# Mutations of a minibinder against the Aubergine PAZ domain

An arginine on a target helix stands out at this site, meeting two binder helices through its side chain and backbone. The target is the PAZ domain of the Drosophila melanogaster protein Aubergine.

Target sequence: TLYNILSDAIRDSDDYQSTFKRAVMGMVILTDYNNKTYRIDDVDFQSTPLCKFKTNDGEISYVDYYKKRYNIIIRDLKQPLVMSRPTDKNIRGGNDQAIMIIPELARATG

Starting 94-residue minibinder: QSYEEIVDNKFKILDKSVKNLKENSKSFKKFKKELKSLKKDLLKNEGSSPSFFKAKMKKFRDLKKEFKKEEDMMLVFMANDLIDIIVDIEDAEQ

A model of the two together, with the target as the first chain:
Amino acid sequence: TLYNILSDAIRDSDDYQSTFKRAVMGMVILTDYNNKTYRIDDVDFQSTPLCKFKTNDGEISYVDYYKKRYNIIIRDLKQPLVMSRPTDKNIRGGNDQAIMIIPELARATG
Amino acid sequence: QSYEEIVDNKFKILDKSVKNLKENSKSFKKFKKELKSLKKDLLKNEGSSPSFFKAKMKKFRDLKKEFKKEEDMMLVFMANDLIDIIVDIEDAEQ
Repeated sequence: TLYNILSDAIRDSDDYQSTFKRAVMGMVILTDYNNKTYRIDDVDFQSTPLCKFKTNDGEISYVDYYKKRYNIIIRDLKQPLVMSRPTDKNIRGGNDQAIMIIPELARATG
Repeated sequence: QSYEEIVDNKFKILDKSVKNLKENSKSFKKFKKELKSLKKDLLKNEGSSPSFFKAKMKKFRDLKKEFKKEEDMMLVFMANDLIDIIVDIEDAEQ
């Protein structure tokens, strides 16, 4: 998973953020929970799974969202999020928002 | 693999996540109703026309706009996933 790459970077280097970003930029990943592939366009070291967004019932975190929607428990609450920009296919369908992805839930393809 | 199996497989993950959510909001109920209607219409219209897909995408894009105004980002994410499924089915039928 991308989480293994993050863990290796933390173990093996003094500047894990640069090491991790270099290892994953441009990588195509698979998220099994929704059966989608994405290309990684950026890493957001200022965001974690504790980041919140608004719902009808108030704010929830990505932790709560993945538990509620997919029954998935995110274990590392300090991991950074990776970002994928919308593709031309997504824009054609009307989805023009960047997608934030949790490294724990992403497998490298290839 | 039959057309019905292909459609059911495309919706399997979204259907499961809808079942997992125990929401009772009016907007969530509307999303579920429109999802059911879409699946029914797809199964009736194997080899559907470009105008069918255009109308369905407009309907769900409009629904997504409603969810954004209500600031319900969970429903926005689910609507995005549904729109992606519609695009995938249209592309496969071209």

All structures and binding outcomes here are predictions, with no experimental measurements behind them.

The arginine, target R69, initially contacts binder S17 and N20 on helix 1, and M78 and D81 on helix 4. Mutated positions always refer to the binder.

## 1. Positions 21, 44 and 71

The variant with L to I at position 21, K to A at position 44 and E to G at position 71 is predicted to preserve the starting affinity. In a binder loop, G71 trades a salt bridge with target K54 for a backbone hydrogen bond with T55, possibly an even exchange. Binder I21 only grazes target K68, and position 44 makes no lasting contact. The starting design stays.

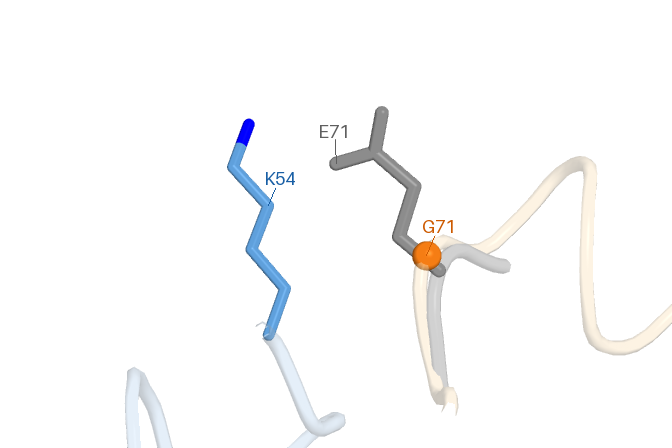
E to G at position 71 beside target K54, with the old side chain gray, the new residue orange and the target blue. In every panel, a dashed line is a polar contact in that particular model; the text counts only contacts that most of the models share.

## 2. Positions 21, 72 and 74

Introducing L to W at position 21, D to T at position 72 and M to L at position 74 greatly loosens the predicted grip. The original residues rest against target K68, T55 and N56, and Y65, respectively. The variant cannot be placed reliably on the target, so contacts cannot explain the loss, and it is dropped.

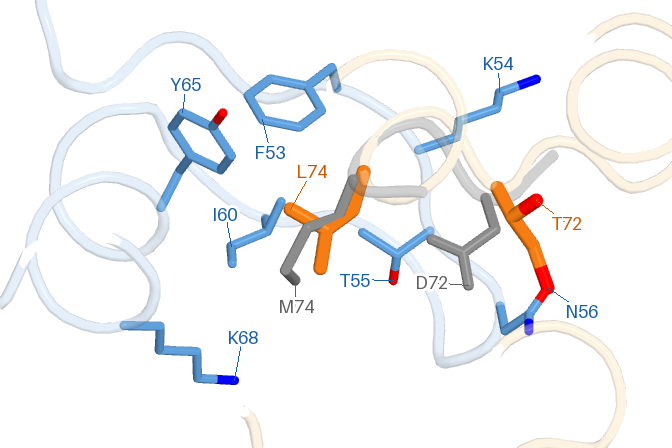
M to L at position 74 and D to T at position 72, with target residues including T55, N56 and Y65.

## 3. Positions 21 and 57

With L to I at position 21 and M to R at position 57, the variant outperforms the starting design in predicted binding. The new residues still lie against target K68 and G93, respectively. Target K68 also gains a salt bridge with binder E23 and packing with M74, while binder S17 hydrogen-bonds to the target R69 backbone. These indirect gains may explain the result, and both mutations are carried forward.

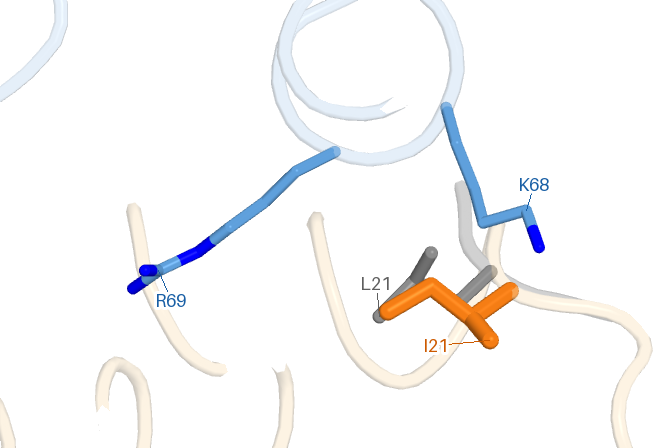
L to I at position 21, with target K68 and R69.

## 4. Positions 78, 83 and 91

Computed binding after M to F at position 78, I to Y at position 83 and D to W at position 91 deteriorates sharply. On binder helix 4, F78 still meets target R69 and Y83 adds hydrogen bonds to the target backbone at G93 and G94, but W91 forfeits salt bridges with target K89 and R92. Lost charge pairing or added bulk may be responsible. None is kept.

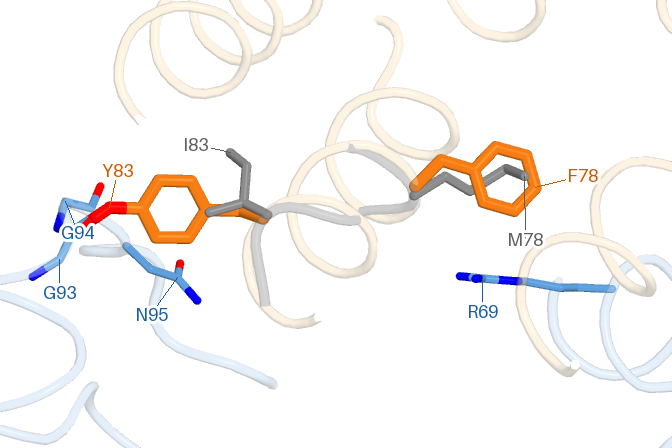
I to Y at position 83 and M to F at position 78, with target R69, G93, G94 and N95.

## 5. Position 60

Carrying F to A at position 60, the binder improves in predicted binding over the best design so far. Neither residue at this helix 3 position steadily touches the target, so contacts leave the gain unexplained. The mutation is retained.

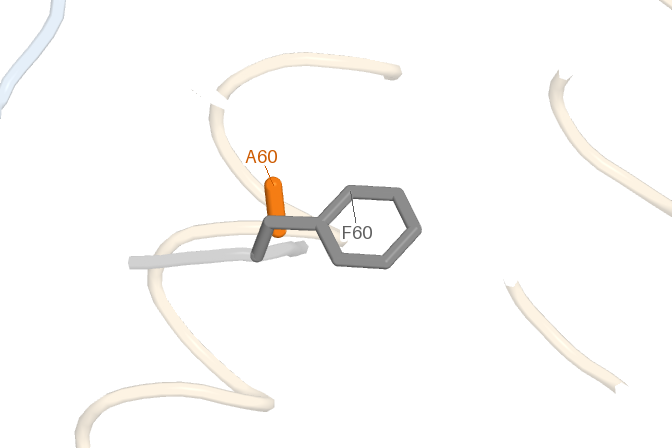
F to A at position 60, with no target residue near enough to draw.

## 6. Positions 23, 71 and 77

The variant with E to Y at position 23, E to Q at position 71 and F to L at position 77 is predicted to lower affinity. Binder Y23 removes a like-charge pairing with target D57, but Q71 loses the salt bridge to target K54. Binder L77 still meets target F53 and Y65, without an aromatic ring. These costs may outweigh the relief, and the set is discarded.

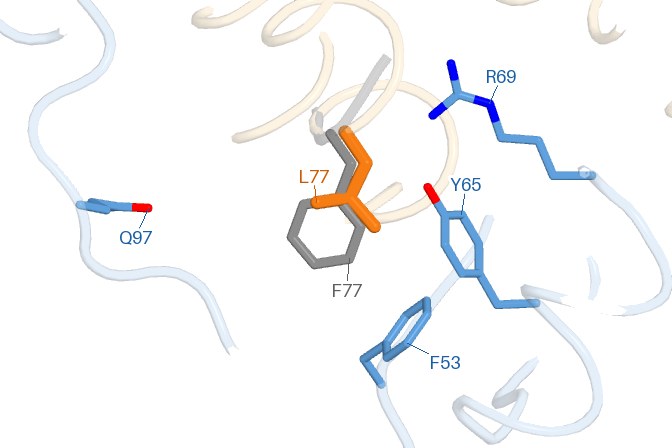
F to L at position 77, with target F53, Y65, R69 and Q97.

## 7. Positions 71 and 81

Grafting E to Q at position 71 and D to E at position 81 onto the best design so far severely weakens its modelled grip. Binder Q71 holds target K54 by a hydrogen bond in place of a salt bridge. The longer E81 keeps target R69 and reaches Y70, but loses K36. Breaking both lysine pairings plausibly contributes, and neither mutation is kept.

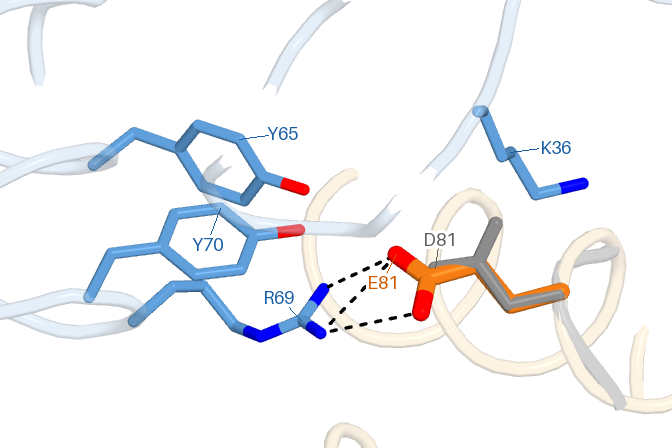
D to E at position 81, with target K36, Y65, R69 and Y70.

## 8. Positions 13, 70 and 87

The set of I to Q at position 13, E to N at position 70 and V to L at position 87 underperforms in predicted binding. Polar Q13 on binder helix 1 keeps target Y33 and N34 but loses N35. Binder N70 gives up a marginal contact with target N56, while L87 extends to target G93. No single cause is isolated, and the set is dropped.

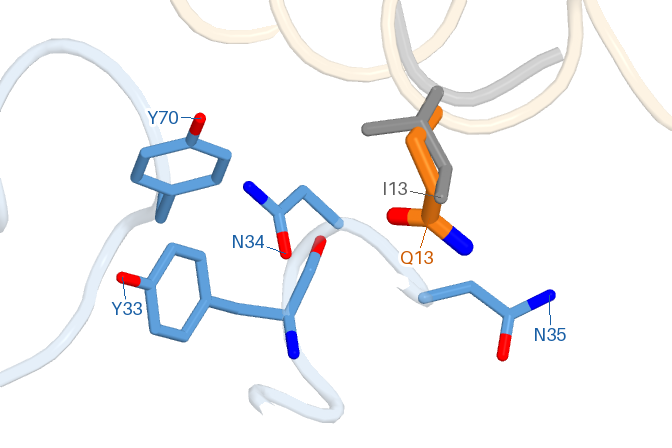
I to Q at position 13, with target Y33, N34, N35 and Y70.

## 9. Positions 13 and 21

Predicted binding after I to F at position 13 and I to L at position 21 remains comparable. Binder F13 covers target Y33, N34 and N35 as isoleucine does, and L21 leans on target K68. Both positions appear to tolerate these hydrophobic exchanges, but neither is adopted.

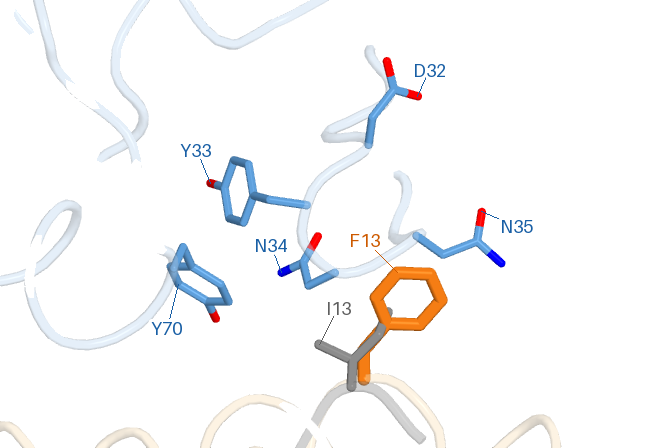
I to F at position 13, with target residues including Y33, N34 and N35.

## 10. Position 71

Carrying E to G at position 71 alone, the binder is impaired in computed binding. Glycine loses the packing and salt bridge with target K54 and merely brushes T55. The backbone hydrogen bond of variant 1 is absent, which may leave the loss uncompensated. Binder E71 stays.

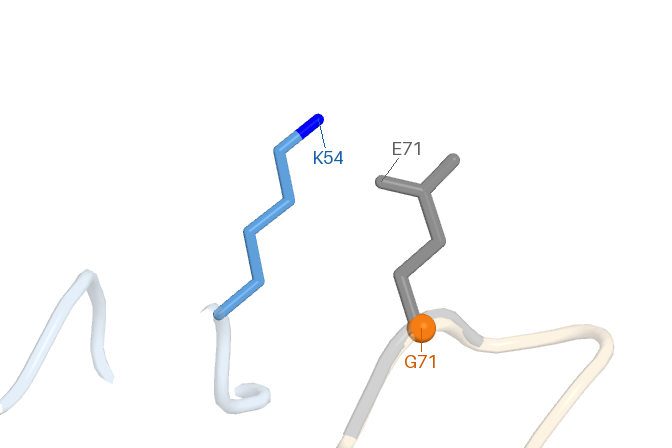
E to G at position 71, with target K54.

## 11. Position 77

The variant with F to V at position 77 is computed to lower affinity. Valine still touches target F53 and Y65, but a small branched side chain probably fills this aromatic patch less well than a ring. Binder F77 stays.

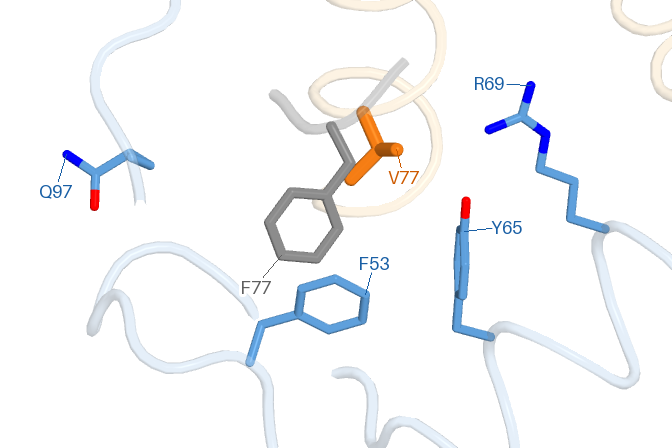
F to V at position 77, with target F53, Y65, R69 and Q97.

## 12. Position 72

Introducing D to H at position 72 leaves the predicted grip about unchanged. This loop residue still lies against target T55 and N56, its hydrogen bond moving from the N56 backbone to the side chain. Negative charge appears dispensable here, though the mutation is not adopted.

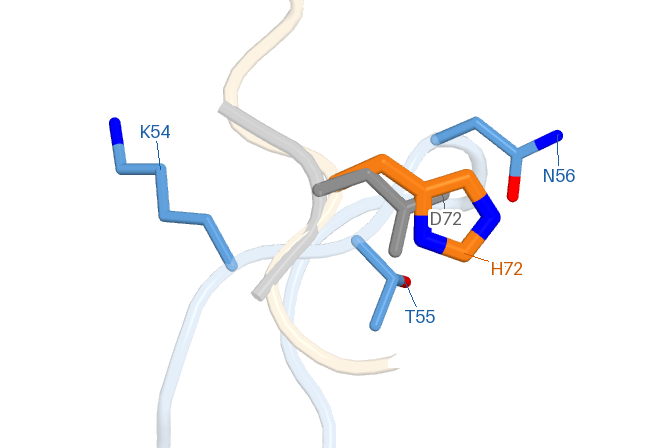
D to H at position 72, with target K54, T55 and N56.

## 13. Positions 13, 53 and 69

Together, I to V at position 13, F to Y at position 53 and K to A at position 69 slightly outperform the best design so far in predicted binding. The smaller V13 keeps target N34 while losing Y33 and N35, and binder positions 53 and 69 have no lasting target contact before or after. Contacts do not explain the small gain. All three are carried forward.

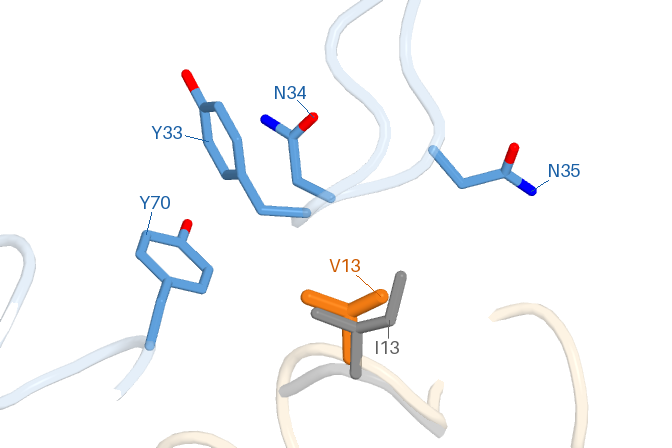
I to V at position 13, with target Y33, N34, N35 and Y70.

## 14. Position 43

Modelled binding after L to K at position 43 remains comparable. Neither side chain on helix 2 steadily engages the target, which may be why the added charge matters little. Binder L43 stays.

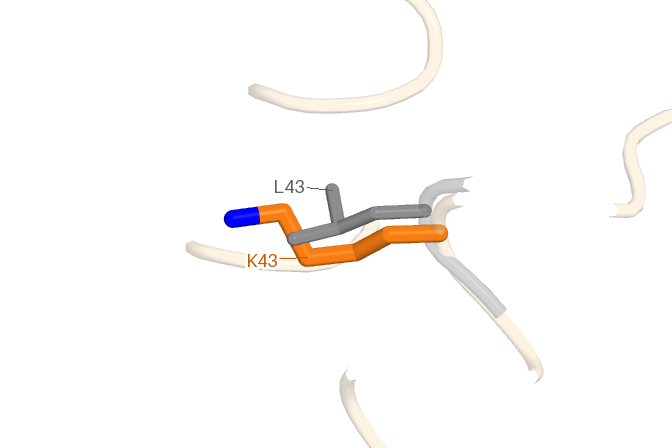
L to K at position 43, with no target residue within drawing range.

## 15. Positions 48 and 71

Carrying S to A at position 48 and E to G at position 71, the binder is essentially unchanged in predicted binding. Loop position 48 lies outside the interface. Binder G71 again loses the salt bridge to target K54, while binder E70 gains a hydrogen bond to target N56. That bond also forms in variant 10, so it cannot by itself explain the milder outcome. Neither mutation is kept.

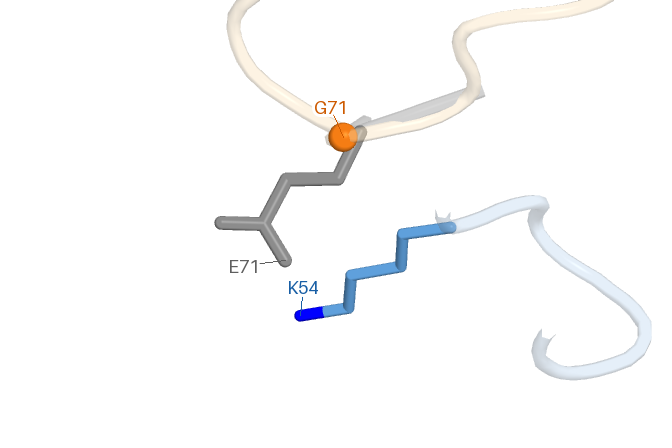
E to G at position 71, beside target K54.

## 16. Positions 6, 24 and 71

The variant with I to Y at position 6, N to E at position 24 and E to G at position 71 is expected to lower affinity. Positions 6 and 24 form no persistent target contacts either way. Binder G71 loses target K54, and binder R57 and K64 lose target G93 and G94, respectively. These losses may add up, and the set is discarded.

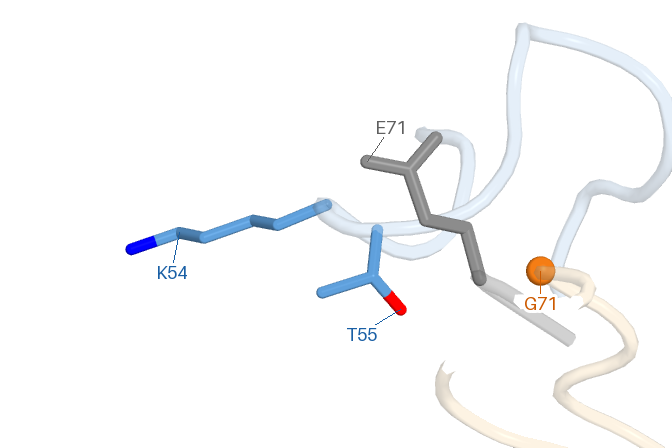
E to G at position 71, with target K54 and T55.

## 17. Position 33

Grafting K to R at position 33 onto the best design so far leaves its computed grip much the same. The exchange conserves charge at a helix 2 position outside the interface and is not adopted.

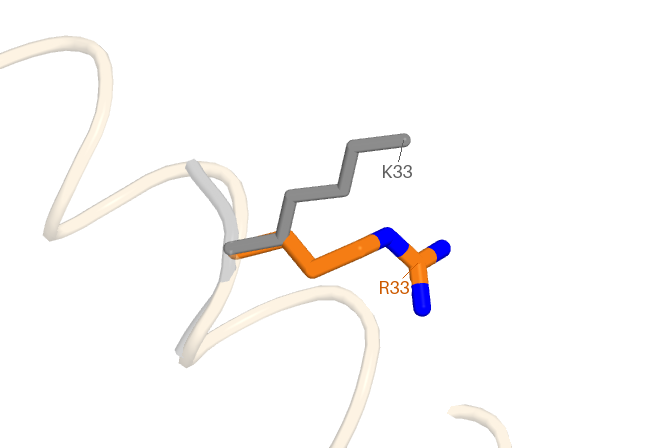
K to R at position 33, with no target residue close enough to show.

## The final design and what the target favors

Variant 13 is the overall best, with a confidently modelled interface and far better predicted binding than the start. Its accumulated changes are binder V13, I21, Y53, R57, A60 and A69.

Final sequence: QSYEEIVDNKFKVLDKSVKNIKENSKSFKKFKKELKSLKKDLLKNEGSSPSFYKAKRKKARDLKKEFKAEEDMMLVFMANDLIDIIVDIEDAEQ

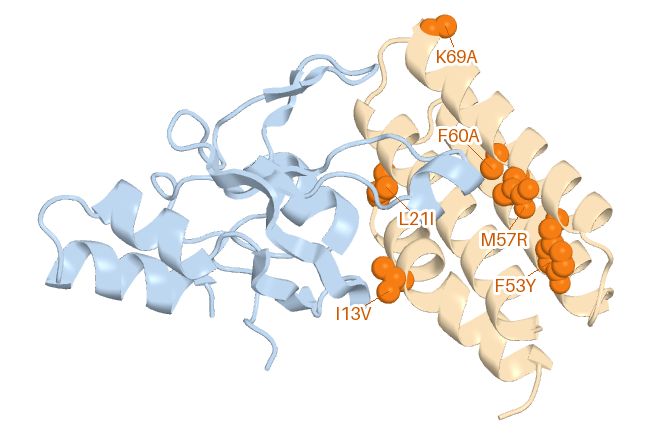
The final complex, with the target pale blue, the binder pale orange and side chains that differ from the start as orange spheres.

The predictions favor an interface carried by binder helix 4. Its hydrophobic M73, M74 and aromatic F77 cover target F53 and Y65. Its aspartates match the target's positive charges: binder D81 pairs with target K36 and R69, binder D84 with target K36, and binder D88 and D91 with target K89.

Around that helix, the predictions favor glutamate at position 71 facing target K54, although its removal is sometimes tolerated, a hydrogen-bonding residue at 72, and hydrophobic residues at 13 and 21. Alanine is preferred to phenylalanine at 60 despite lacking steady target contact. They disfavor shrinking binder F77 and, on evidence from combined mutations only, lengthening D81, loading positions 78, 83 and 91 with aromatics, or combining binder W21 with T72 and L74.